The target was U-scoloptoxin(16)-Er1a from Ethmostigmus rubripes.

Target sequence: AEGVKKAGQHKDAELCLGSDGLGHRLDEFWYNDDMCQRFLCFKDDEGIMYEQIANCPIAIAEGDCTLKPGTKGHYPDCCPAVECPPEDQKKRKFKRKCFLVNILTTLLTKLVKNLKKNQQ

Starting nanobody, numbered sequentially along the chain: QVQLVESGGGLVQAGGSLRLSCAASGFVSSIFNMAWFRRAPGKEREFVAAIRLIKGKTFYTDSVKGRFTISRDHAKNTVSLQMNSLRPEDTAVYYCAARERYPEVAKEELYDYWGQGTRVTVSA

Predicted starting complex, target first:
Amino acid sequence: AEGVKKAGQHKDAELCLGSDGLGHRLDEFWYNDDMCQRFLCFKDDEGIMYEQIANCPIAIAEGDCTLKPGTKGHYPDCCPAVECPPEDQKKRKFKRKCFLVNILTTLLTKLVKNLKKNQQ
Amino acid sequence: QVQLVESGGGLVQAGGSLRLSCAASGFVSSIFNMAWFRRAPGKEREFVAAIRLIKGKTFYTDSVKGRFTISRDHAKNTVSLQMNSLRPEDTAVYYCAARERYPEVAKEELYDYWGQGTRVTVSA
Repeated sequence: AEGVKKAGQHKDAELCLGSDGLGHRLDEFWYNDDMCQRFLCFKDDEGIMYEQIANCPIAIAEGDCTLKPGTKGHYPDCCPAVECPPEDQKKRKFKRKCFLVNILTTLLTKLVKNLKKNQQ
Repeated sequence: QVQLVESGGGLVQAGGSLRLSCAASGFVSSIFNMAWFRRAPGKEREFVAAIRLIKGKTFYTDSVKGRFTISRDHAKNTVSLQMNSLRPEDTAVYYCAARERYPEVAKEELYDYWGQGTRVTVSA
């Protein structure tokens, strides 16, 4: 896990002092929805308490993809997401180009035939 | 939000070795534990090995201690299971699992994400 640091000392030994200044139960999530972060306190195998902060992954939209904002709510739903056109959409664009080329080829063939019928 | 893909399964003779791999992708920064479970024909899925992704502590079921080694590659978000001295009893579909909470490594019902499984067959 990433985003792990030692937790602060809480007066209640059953609780972890979070970076928000509040006591939290071990192994229970809490959230900062403004920053789209999820927090968890845990006690390691040596009995030391830590706070883990889960952040959204860095998202970059490339090519035909767009960057969409997250929905309202908790991490990870509030994280931005990359949306890309489906592969079938790319195939449809290719088929339309092939269709147009075939139409133009057919029209040119007909034009050439019409010109040749006048040669006799 | 985490996808797990196993690889490395196959057919091997008793006494042989195989190395399984599990590649994790997606929201991997939140994973505390990764584990291998297996399901033998006609049996329930059982714990095999686990590793904590903080500090690397490892755990094994008794029947595989000394023969199997779980390890991680930080750079690739990959966990591997080296299986040596294989026996016909090790024949199973092996599943990779990952958990977003720290305690408990061996309870199947507590794991959040699962791979599709990779088949291992050990012939006599």

All structures were modelled, and effects on binding were predicted from those models rather than measured.

## Variant 1: L53V

L53V in CDR2 left predicted affinity about the same, and the starting design remained the current lead. Leucine and valine both only grazed target Ala1, so shortening the side chain probably cost little.

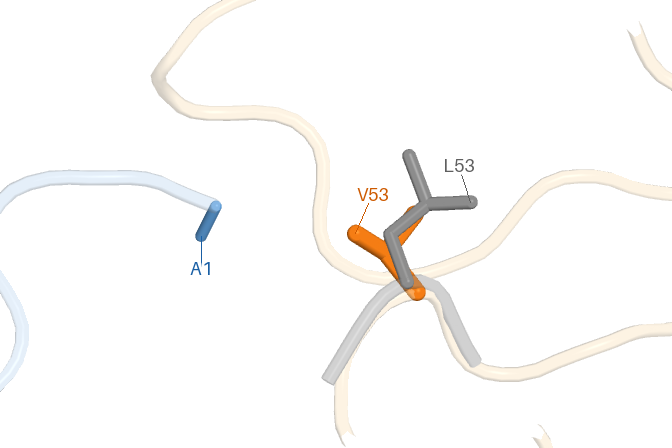
L53V near target Ala1, with the old side chain gray, the new one orange and target residues blue. The close-ups each come from a single predicted structure, whose polar contacts are dashed; the discussion ignores those that don't recur across predictions.

## Variant 2: S29A+Y102K+P103Y

Predicted affinity decreased sharply with S29A+Y102K+P103Y. In the current lead, CDR1 Ser29 made a backbone hydrogen bond with target Glu2, while CDR3 Tyr102 lay along target Phe42 to Asp45 and Pro103 touched target Asp27. The variant could not be placed reliably, leaving its contacts unknown.

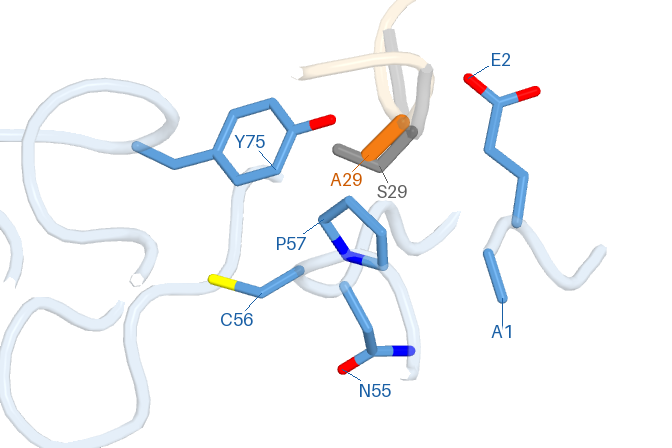
S29A near target Ala1, Glu2 and Tyr75, with the old binder overlaid on the new pose.

## Variant 3: F27N+S29Y+P103H

F27N+S29Y+P103H caused a large decrease in predicted affinity. CDR1 Phe27 had nestled against target Pro57, Tyr75, Pro76 and Cys79, whereas Asn27 only brushed Tyr75. Binder Tyr29 and His103 kept their predecessors' contacts, so lost hydrophobic packing at position 27 was a plausible cause, though not an isolated one.

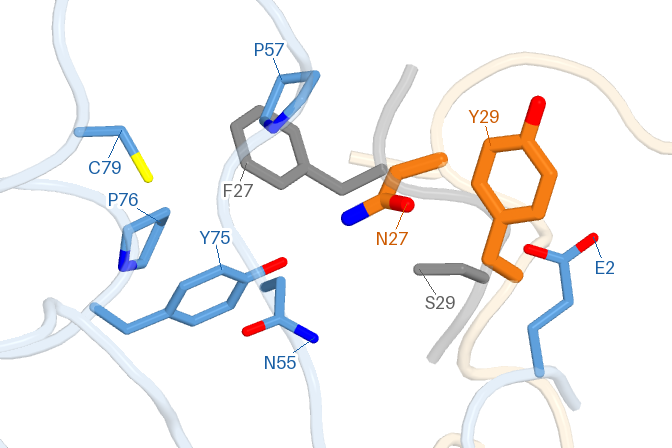
S29Y and F27N with target Glu2, Pro57, Tyr75, Pro76 and Cys79.

## Variant 4: S30T

S30T in CDR1 increased predicted affinity and became the current lead. Ser30 had made only glancing contacts, while Thr30 packed against target Arg38 and Tyr75. The added methyl group probably filled space without sacrificing the hydroxyl.

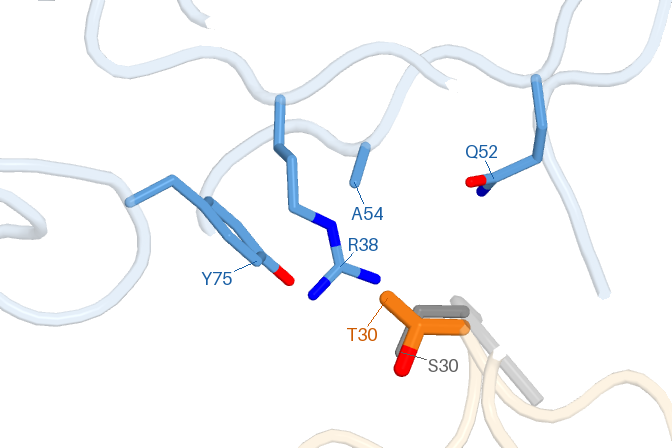
S30T among target Arg38, Gln52, Ala54 and Tyr75.

## Variant 5: I31L+F32L+E100Y

With I31L+F32L+E100Y, predicted affinity decreased, and the combination was dropped. In CDR1, Leu31 lost the backbone hydrogen bond to target Ala1, and the smaller Leu32 retained target Phe42 but gave up Ala1, Leu40 and Gln52. In CDR3, Tyr100 replaced a salt bridge to target Arg38 with packing against Phe29 and Arg38. This comparison could not separate the three effects.

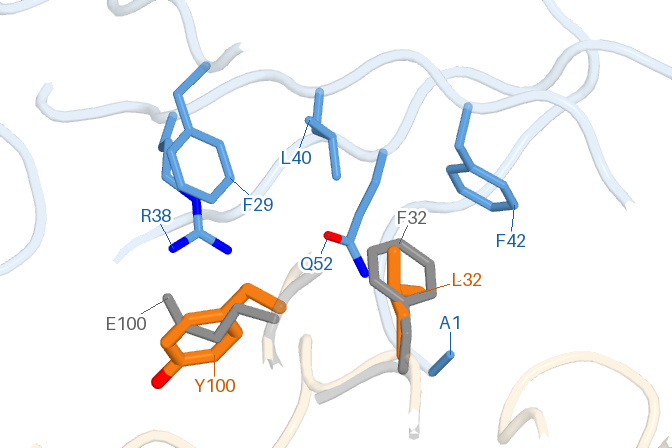
F32L and E100Y with target Phe29, Arg38, Leu40 and Phe42.

## Variant 6: I31L+F32L+P103L

A slight increase in predicted affinity made I31L+F32L+P103L the current lead. Binder positions 31 and 32 again shed contacts, and Leu103 touched target Asp27 as proline had. Binder Thr30 traded packing on target Arg38 and Tyr75 for contacts with Gln52 and Ala54, and binder Ile54 reached target Val4. These shifts did not clearly explain the gain.

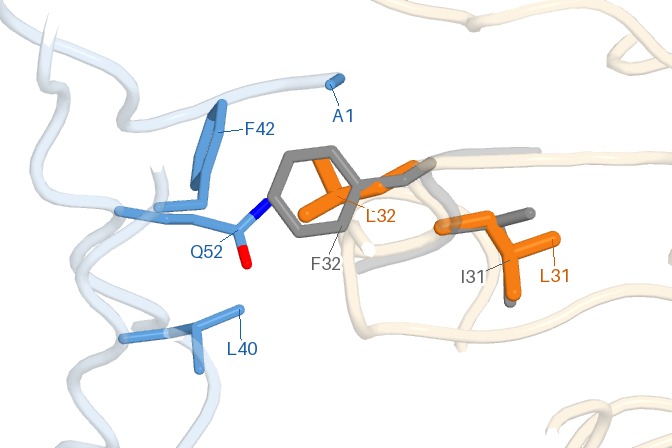
F32L and I31L with target Ala1, Leu40, Phe42 and Gln52.

## Variant 7: E100Y

Added alone, E100Y increased predicted affinity and was carried forward. Tyr100 exchanged the salt bridge with target Arg38 for packing against Phe29 and Arg38, suggesting that a ring suited these flat side chains better than a countercharge did. Binder Leu53 also gained a backbone hydrogen bond with target Ala1.

This new lead differed from variant 5 only by P103L, so the predictions favored leucine over proline at 103 in this background.

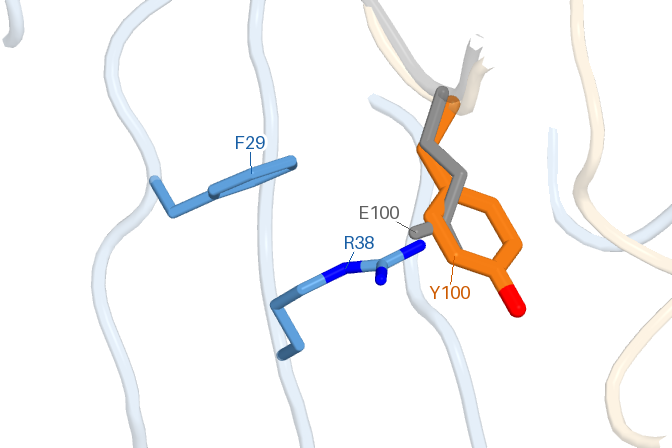
E100Y beside target Phe29 and Arg38.

## Variant 8: T30H+L32Q+R52Y

T30H+L32Q+R52Y decreased predicted affinity steeply. It replaced binder Thr30, which hydrogen-bonded to target Arg38 and Gln52; Leu32, which rested on target Phe42 and Gln52; and CDR2 Arg52, which formed a salt bridge with target Asp45. Added bulk, lost hydrophobicity or lost charge could each have contributed, but no trustworthy binding geometry emerged.

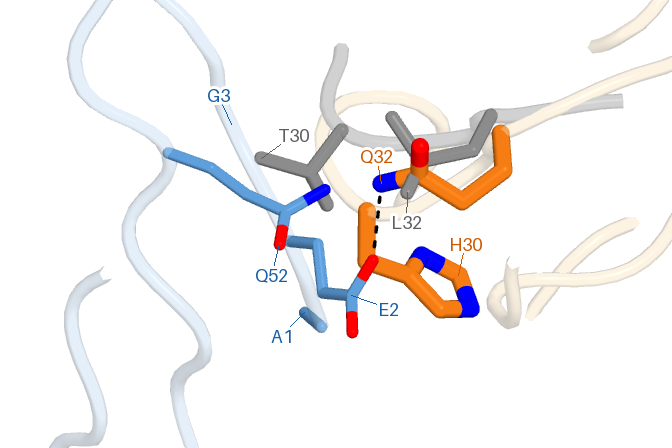
T30H and L32Q near target Ala1, Glu2, Gly3 and Gln52, with the old binder overlaid on the new pose.

## Variant 9: L53I+K55F+Y102N

A large decrease in predicted affinity followed L53I+K55F+Y102N. Binder Ile53 lost the backbone bond to target Ala1. Binder Phe55 touched target Asp44 and Tyr50 but could not reproduce lysine's salt bridge and hydrogen bond. Binder Asn102 kept target Phe42 and bonded to the Lys43 backbone, yet lost Asp44 and Asp45. Together, the mutations probably loosened the hold on this acidic stretch.

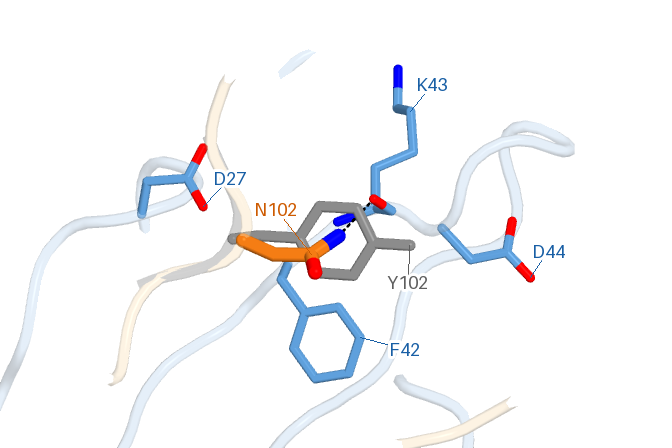
Y102N with target Asp27, Phe42, Lys43 and Asp44, with the old binder overlaid on the new pose.

## Variant 10: T30S

Predicted affinity held roughly steady with T30S, and the current lead kept threonine. Ser30 preserved the hydrogen bonds to target Arg38 and Gln52 but lost packing on Gln52 and Ala54. The methyl group apparently mattered less here than in variant 4.

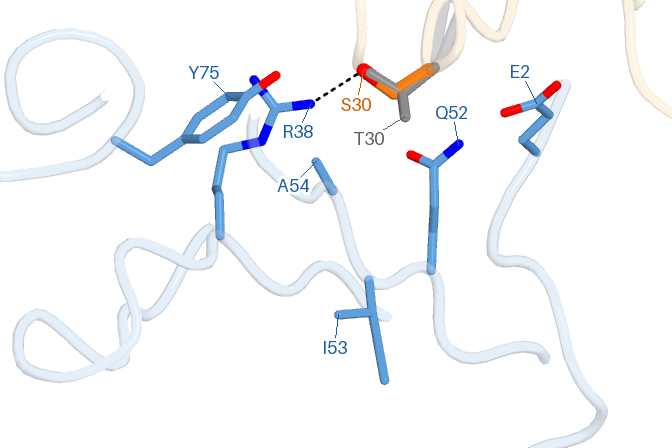
T30S among target Arg38, Gln52 and Ala54.

## Variant 11: L53R

L53R greatly decreased predicted affinity. Arg53 touched target Ala1 and bonded to the Glu2 backbone, but the backbone-to-backbone bonds from binder positions 53 and 29 to those residues disappeared. The long, charged side chain may have disturbed the seating of the target's N-terminus.

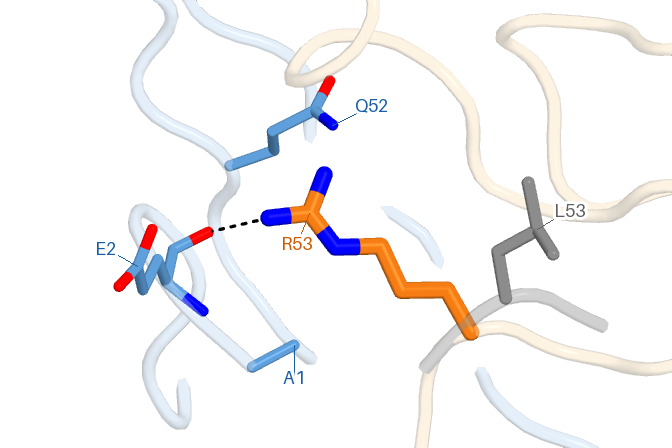
L53R with target Ala1, Glu2 and Gln52.

## Variant 12: K55R

K55R made no appreciable difference to predicted affinity and was not retained. Like lysine, arginine formed a salt bridge with target Asp44 and a hydrogen bond with Tyr50, suggesting that either long, positive side chain could serve.

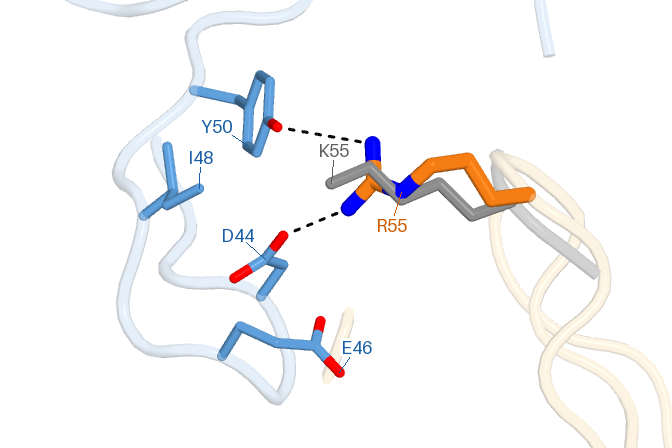
K55R with target Asp44, Glu46, Ile48 and Tyr50.

## Variant 13: I54N

Predicted affinity decreased with I54N in CDR2. Ile54 had spanned target Val4 and Phe42, whereas Asn54 kept only Phe42. A polar amide probably suited this hydrophobic patch less well, despite new contacts elsewhere.

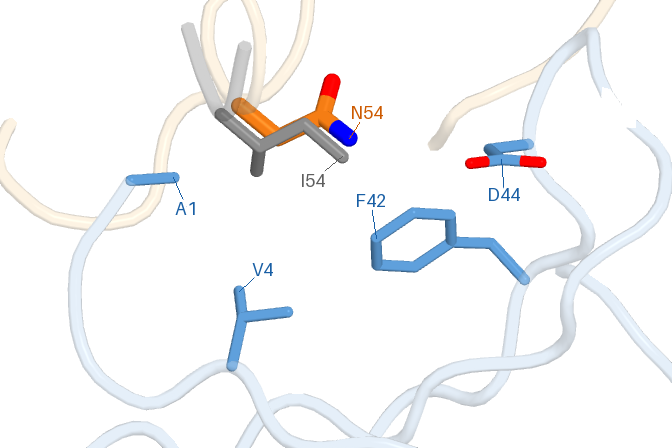
I54N with target Ala1, Val4, Phe42 and Asp44.

## Variant 14: T30V

T30V produced a steep decrease in predicted affinity. Valine resembles threonine in shape but lacks its hydroxyl, and Val30 kept the backbone bond to target Gln52 while losing the hydrogen bond to Arg38. Binder Ser29 also lost its backbone bond and packing with target Glu2. Since serine had been tolerated, the hydroxyl seemed the important feature.

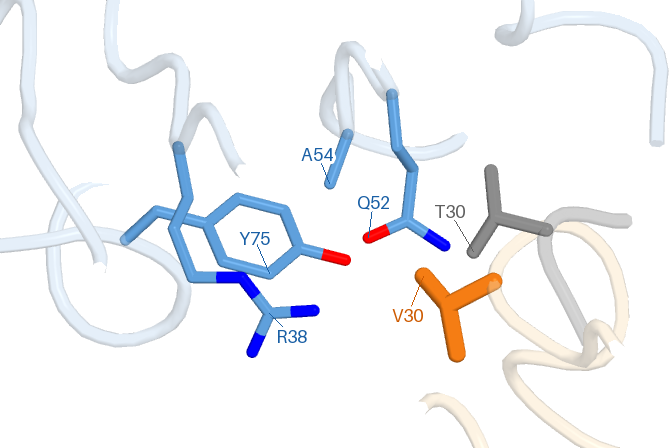
T30V with target Arg38, Gln52, Ala54 and Tyr75, with the old binder overlaid on the new pose.

## Variant 15: S29F+K55N+L103Y

For S29F+K55N+L103Y, predicted affinity decreased greatly. Bulky rings replaced the binder residues facing target Glu2 and Asp27, and Asn55 removed the charge paired with target Asp44. The modelled placement was too uncertain to show which change mattered.

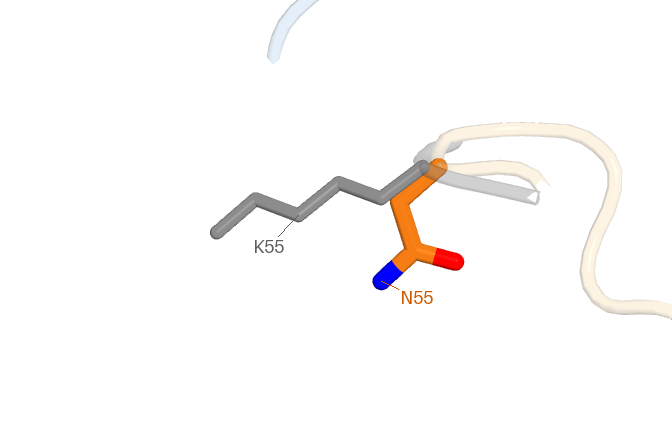
K55N with the old binder overlaid on the new pose and no target residue close enough to draw.

## What the predictions favor

The best design was variant 7, carrying S30T+I31L+F32L+E100Y+P103L. Its interface was confidently modelled, and its predicted affinity was far above that of the start.

Final sequence: QVQLVESGGGLVQAGGSLRLSCAASGFVSTLLNMAWFRRAPGKEREFVAAIRLIKGKTFYTDSVKGRFTISRDHAKNTVSLQMNSLRPEDTAVYYCAARYRYLEVAKEELYDYWGQGTRVTVSA

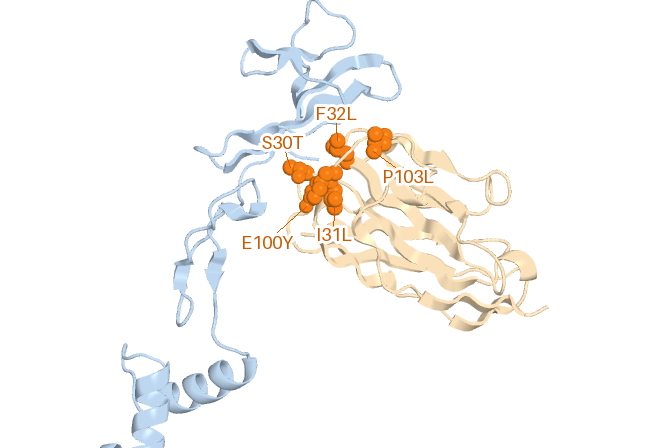
The final complex, with the target pale blue, the binder pale orange and side chains that differ from the start as orange spheres.

In CDR1, the predictions favored a small hydroxyl-bearing residue at 30 for target Arg38. The best designs also kept aromatic Phe27 against target Pro57, Tyr75 and Pro76, Ser29 beside target Glu2, and a hydrophobic residue at 32 against target Phe42, though these three positions were never varied alone.

In CDR2, they favored an aliphatic residue at 53 by the target's N-terminus, a hydrophobic one at 54 for target Val4 and Phe42, and lysine or arginine at 55 for target Asp44 and Tyr50. In CDR3, they preferred tyrosine at 100 against target Phe29 and Arg38, and leucine at 103 beside target Asp27. Binder Arg52 and Tyr102 both engaged target Asp45, although neither was tested separately.

The changes to avoid, by prediction, were arginine at 53, asparagine at 54 and loss of the hydroxyl at 30, along with combinations that stripped the rings from 27 or 102 or the positive charges from 52 or 55.